# Fitting an antibody to a plasmid stabilization protein

The starting design is an antibody Fv, the paired variable domains of a heavy chain (HC) and a light chain (LC), modelled against a plasmid stabilization protein from Actinomycetes.

Target: MTYTVRVTSAARRQIRKLPRDGQERVLAVLSLLADEPRPPASKKLTGRSAWRVRTGNWRVIYEIHDDELLIMVIAAGNRRDVYRG

Starting design: VH: EVQLVQSGAEVKKPGESLKISCKGSGYSFIFHSIGWVRQMPGKGLEWMGIIQPLNSNTRYSPSFQGQVTISADKSITTAYLQWSSLKASDTAMYYCARSHNLFIPPFPHWGQGTLVTVSS VL: DIVMTQTPLSSPVTLGQPASISCRSSQSSLYSNKEMLVYWLQQRPGQPPRLLIYENSNRASGVPDRFSGSGAGTDFTLKISRVEAEDVGVYYCMQDDKDPLTFGGGTKVEIK

Residues are numbered sequentially along each chain, and antibody residues carry an HC or LC label. In the starting pose, HC Phe103 in CDR-H3 lies against target Val5, Leu27, Leu30 and Ser31, with HC Asn101 and Leu102 also touching target Leu27. The light chain faces a more basic surface, where LC Glu55, Asp96 and Asp99 between them form salt bridges to target Arg6, Arg12 and Arg16.

Every structure and binding outcome here comes from computation rather than experiment. Each design is built on, and compared with, the best one so far, called the template.

## 1. What does HC Pro106Asn do?

Prediction: The mutation is predicted to be harmless, and the design ranks about the same.

Neither proline nor asparagine makes steady contact with the target from this CDR-H3 position. Proline restricts the backbone, but the loop apparently manages without that restraint. The template keeps HC Pro106.

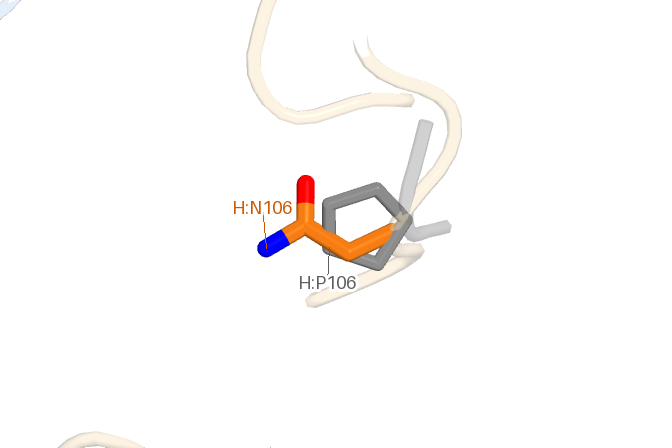
HC Pro106Asn, with the old side chain in gray and the new one in orange; target residues, blue in close-ups, are too distant to appear here. Only one of the repeated predictions is pictured each time, with dashes for its possible hydrogen bonds; the text counts only contacts that most of the models share.

## 2. How does HC Ile104Leu fare?

Prediction: This design is predicted to bind worse.

HC Ile104, in CDR-H3, rests against target Val7 and Arg12. With leucine, the complex has no reliable pose from which to read contacts. The two side chains match in size and are both hydrophobic, but they branch at different carbons, so shape may matter here. Isoleucine stays.

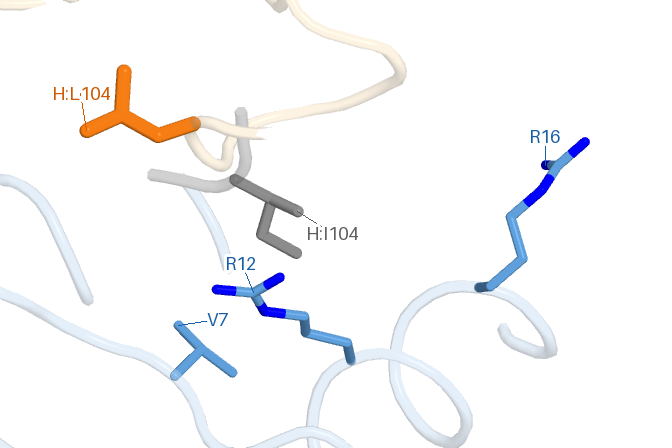
HC Ile104Leu beside target Val7, Arg12 and Arg16.

## 3. What happens with LC Asp96Arg?

Prediction: Predicted affinity is far lower.

In CDR-L3, LC Asp96 forms salt bridges with target Arg6 and Arg12, and its backbone hydrogen-bonds to the former. The arginine variant cannot be placed with confidence. A long, positive side chain would give up the salt bridges and probably repel both partners. The template is unchanged.

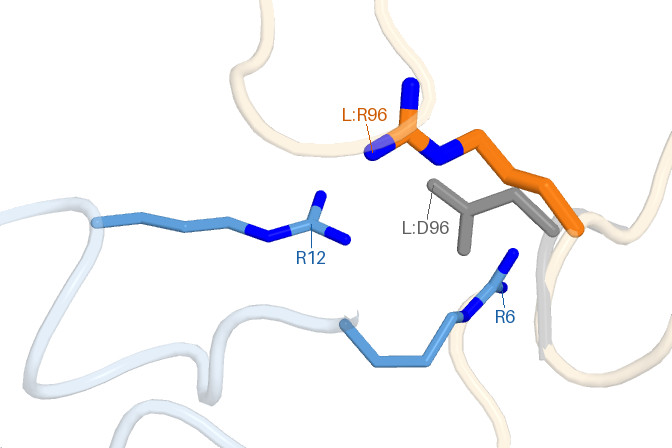
LC Asp96Arg, laid onto the earlier design's pose, with target Arg6 and Arg12.

## 4. What is the effect of LC Asp97Leu?

Prediction: The mutation is predicted to strengthen binding.

This CDR-L3 residue hydrogen-bonds to target Arg6 through its backbone, so leucine can keep the bond that aspartate makes. The new contacts are elsewhere: HC Phe31 reaches target Leu27, and LC Asn33 hydrogen-bonds to target Glu63. A small shift in how the antibody sits may be responsible, since the local contact does not explain the gain. This design becomes the template.

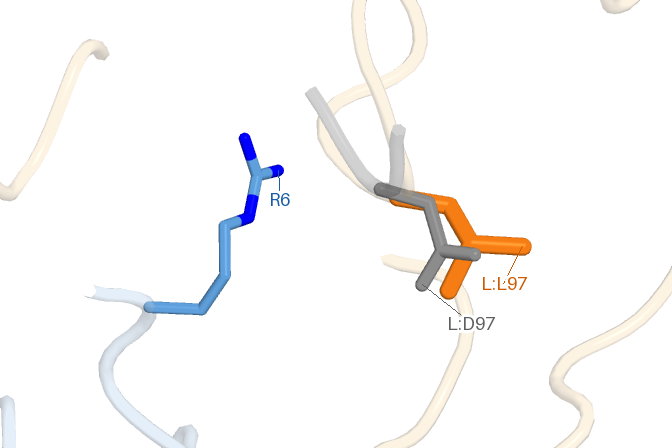
LC Asp97Leu next to target Arg6.

## 5. How does LC Glu55Gln compare?

Prediction: It ranks far worse than the template.

LC Glu55, in CDR-L2, pairs with target Arg12 and Arg16 through salt bridges. Glutamine has nearly the same shape and can still hydrogen-bond, yet the variant yields no dependable pose. That points to the negative charge as the important feature, and the template retains it.

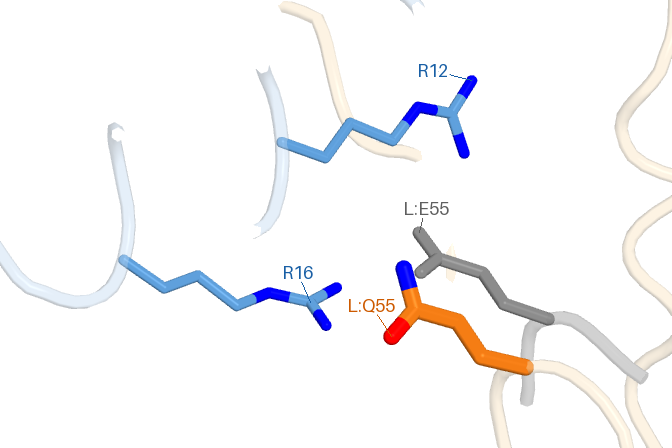
LC Glu55Gln with target Arg12 and Arg16.

## 6. What comes of HC Phe31His?

Prediction: The change is predicted to weaken binding.

In the template, HC Phe31 of CDR-H1 lies against target Glu24 and Leu27. Histidine holds only the first of these contacts, and HC Leu102 also loses touch with target Leu27. A smaller, more polar ring seems less able to cover that hydrophobic side chain. Phenylalanine remains.

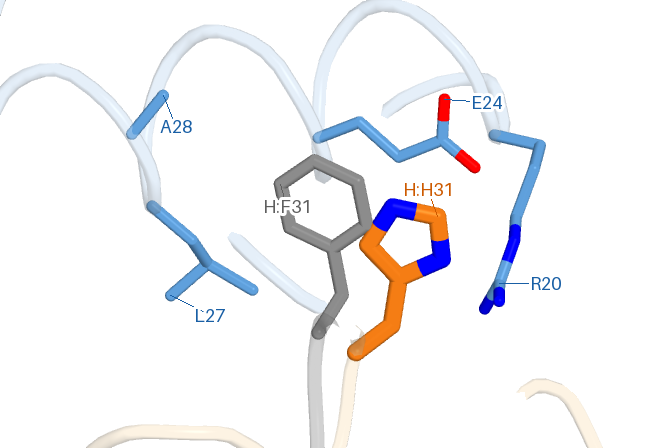
HC Phe31His near target Arg20, Glu24, Leu27 and Ala28.

## 7. What does LC Glu55Trp do?

Prediction: This design is predicted to bind far worse.

Tryptophan replaces the CDR-L2 carboxylate that bridges to target Arg12 and Arg16, and the resulting pose is uncertain. Aromatic rings can stack against arginine, but nothing suggests that this compensates here. Bulk may contribute, though lost charge is the simplest explanation shared with glutamine. The mutation is dropped.

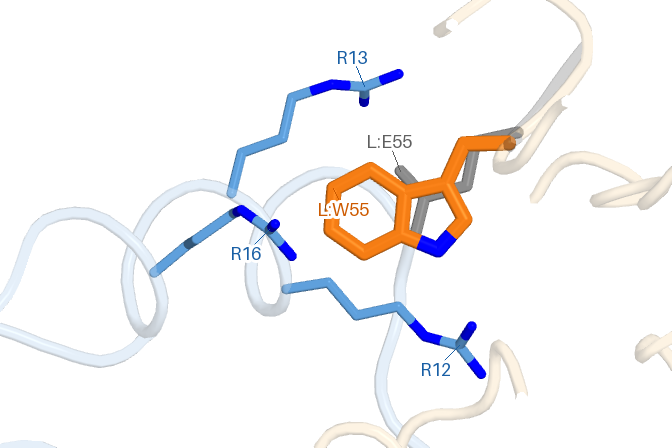
LC Glu55Trp alongside target Arg12, Arg13 and Arg16.

## 8. Where does HC Phe31Asp rank?

Prediction: It ranks far worse.

The CDR-H1 ring that touches target Glu24 and Leu27 gives way to a short acid, and no trustworthy pose emerges. Aspartate offers little hydrophobic surface and would put a negative charge near target Glu24, which may be why it costs more than histidine does. The template stands.

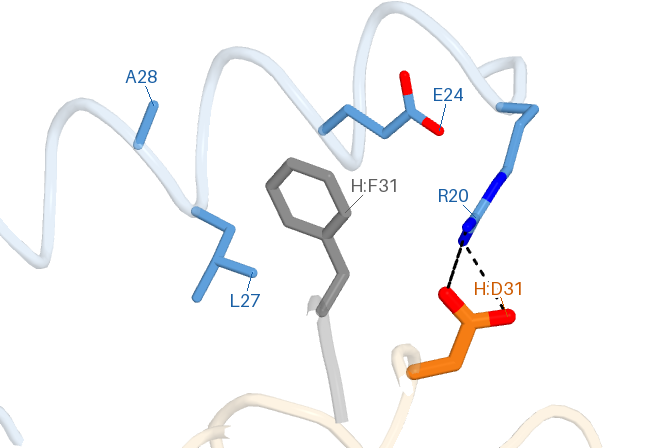
HC Phe31Asp with target Arg20, Glu24, Leu27 and Ala28.

## 9. What happens with HC Ile104Gln?

Prediction: Predicted affinity is lower.

In the current template, this CDR-H3 isoleucine contacts target Arg12. Glutamine keeps that contact, touches target Arg6 and hydrogen-bonds to the backbone of target Val7, while LC Asn33 loses its bond to target Glu63.

Extra local contacts evidently need not make a better design. Together with the leucine result, this suggests that isoleucine's particular shape suits the site, and it is retained.

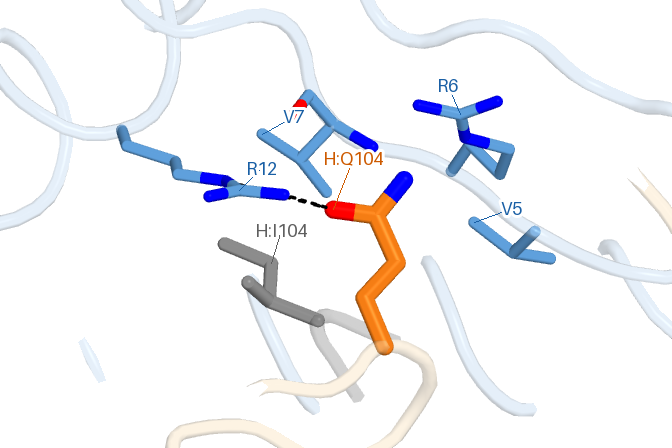
HC Ile104Gln, with the old binder laid onto the new pose, near target Val5, Arg6, Val7 and Arg12.

## 10. How does LC Lys34Val fare?

Prediction: Predicted affinity is essentially unchanged.

LC Lys34, in CDR-L1, touches target Met72 and sits near the like charge of target Arg6. Valine keeps the contact and removes the charge. Elsewhere, HC Arg59 meets target Thr4, but LC Tyr31 parts from target Met72. The gains and losses may simply cancel, and the template keeps its lysine.

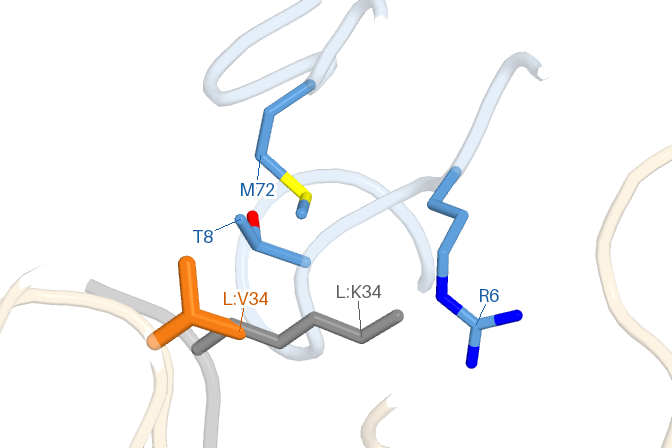
LC Lys34Val beside target Arg6, Thr8 and Met72.

## 11. What is the effect of HC Asn101Gly?

Prediction: The mutation is predicted to be very harmful.

HC Asn101 is among the CDR-H3 residues gathered around target Leu27. With glycine there, the antibody has no clear placement. Removing the side chain would eliminate its contact and could also loosen the loop that carries HC Phe103, though this design cannot separate the two effects. Asparagine stays.

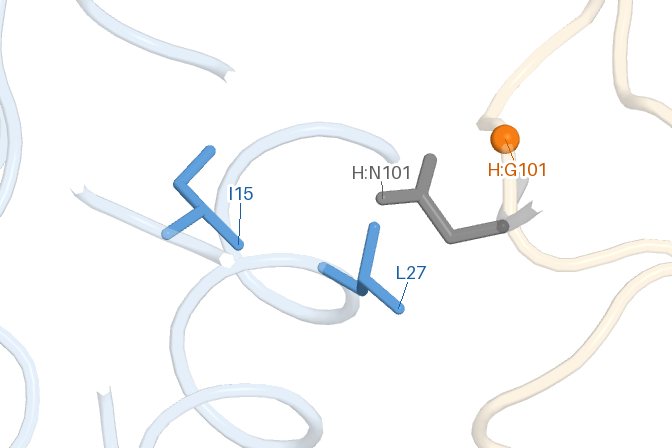
HC Asn101Gly near target Ile15 and Leu27.

## 12. What comes of HC His100Glu?

Prediction: This design is predicted to bind far better.

HC His100, in CDR-H3, lies against target Arg16 and hydrogen-bonds to it. Glutamate preserves the packing and forms a salt bridge. Histidine is mostly uncharged at neutral pH, so giving the arginine a negative partner is the likely source of the gain. The new template carries HC His100Glu along with LC Asp97Leu.

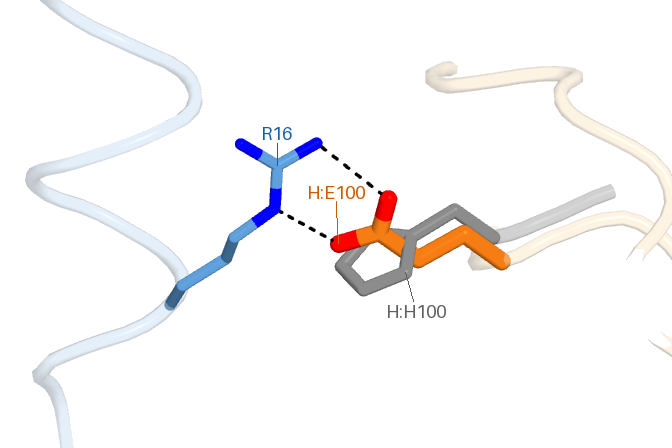
HC His100Glu next to target Arg16.

## 13. How does LC Tyr39Arg compare?

Prediction: The change is predicted to weaken binding greatly.

LC Tyr39, in CDR-L1, hydrogen-bonds to target Arg12. Arginine replaces that bond with a positive charge close to another positive charge, making repulsion the probable cause. LC Asp96 also loses its backbone bond to target Arg6. HC Ile104 regains contact with target Val7, but that is apparently too little, and tyrosine is kept.

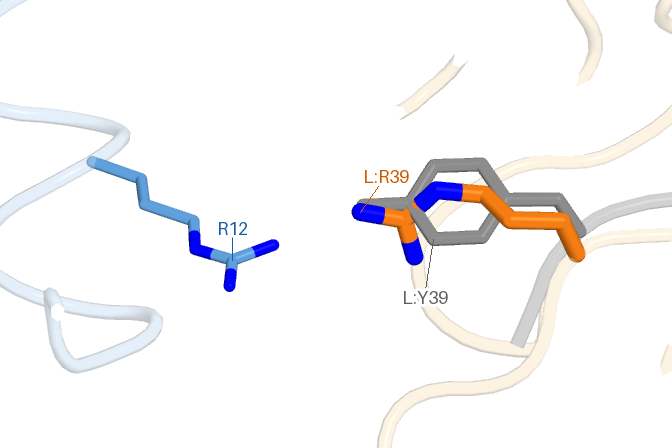
LC Tyr39Arg with target Arg12.

## 14. What does HC Gln52Asn do?

Prediction: The mutation is predicted to be helpful.

HC Gln52, in CDR-H2, has no stable contact with the target. Asparagine, one methylene shorter, hydrogen-bonds to target Ser31. Nearby, HC Asn55 recovers the bond to the backbone of target Ser31 seen in the starting design, and HC Asn57 gains one to target Asp35. The shorter amide seems to let the loop settle against this helix. The mutation joins the template.

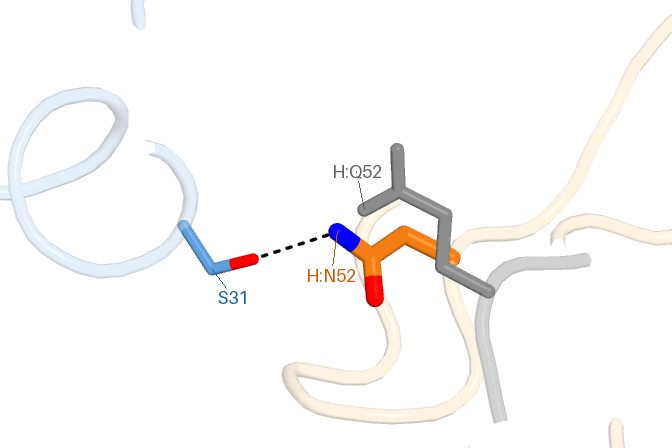
HC Gln52Asn beside target Ser31.

## 15. Where does LC Asp96Gln rank?

Prediction: It ranks worse than the template.

Glutamine keeps this CDR-L3 position's backbone bond to target Arg6 and hydrogen-bonds to target Arg12, but the salt bridges to both are gone. CDR-L1 contacts change too. LC Tyr31 trades packing against target Thr8 and Ile74 for a hydrogen bond to target Glu68, LC Lys34 picks up target Met72, and LC Glu35 loses its bond to the backbone of target Ser9.

As with arginine at this position, the result suggests that negative charge matters. Aspartate remains.

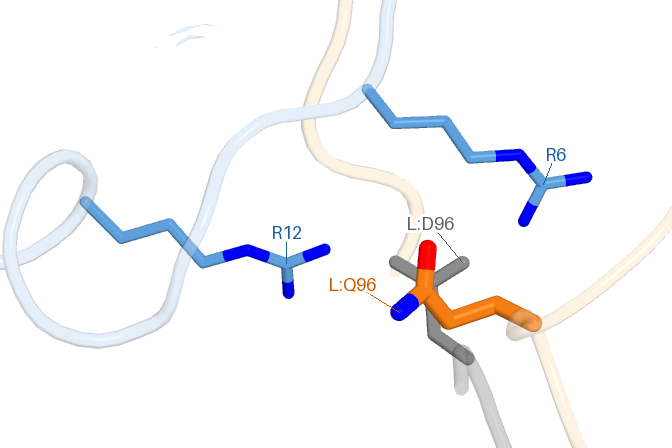
LC Asp96Gln with target Arg6 and Arg12.

## What the target wants from a binder

The best design combines HC Gln52Asn/His100Glu with LC Asp97Leu. It is predicted to bind far better than the starting design, and its interface is modelled with confidence.

Final design: VH: EVQLVQSGAEVKKPGESLKISCKGSGYSFIFHSIGWVRQMPGKGLEWMGIINPLNSNTRYSPSFQGQVTISADKSITTAYLQWSSLKASDTAMYYCARSENLFIPPFPHWGQGTLVTVSS VL: DIVMTQTPLSSPVTLGQPASISCRSSQSSLYSNKEMLVYWLQQRPGQPPRLLIYENSNRASGVPDRFSGSGAGTDFTLKISRVEAEDVGVYYCMQDLKDPLTFGGGTKVEIK

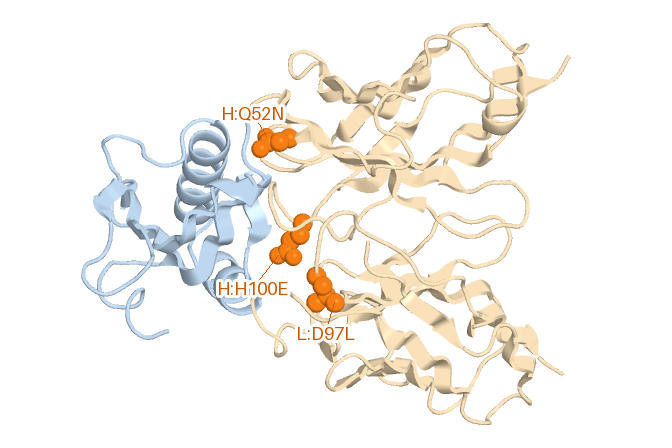
The whole final complex, with the target in pale blue, the binder in pale orange, and the side chains changed by HC Gln52Asn/His100Glu and LC Asp97Leu as orange spheres.

The predictions favor acidic side chains facing the target's arginines. In the final model, HC Glu100 and LC Glu55 pair with target Arg16, LC Asp96 with target Arg6 and Arg12, and LC Asp99 with target Arg6. LC Tyr39 adds a hydrogen bond to target Arg12. Acid is not needed everywhere: at LC position 97, where the earlier contact runs through the backbone, leucine ranks above aspartate.

They also favor close packing around target Leu27, supplied by HC Phe31, Asn101, Leu102 and Phe103, although the last two are not varied here. Farther along that helix, the short amide of HC Asn52 suits target Ser31. Against target Arg12, HC Ile104 is preferred to either leucine or glutamine.

The predictions argue against removing the charge of LC Glu55 or Asp96, placing arginine at LC positions 39 or 96, making HC Phe31 polar or acidic, and reducing HC Asn101 to glycine. HC Pro106 and LC Lys34 appear more forgiving, at least for the substitutions tried.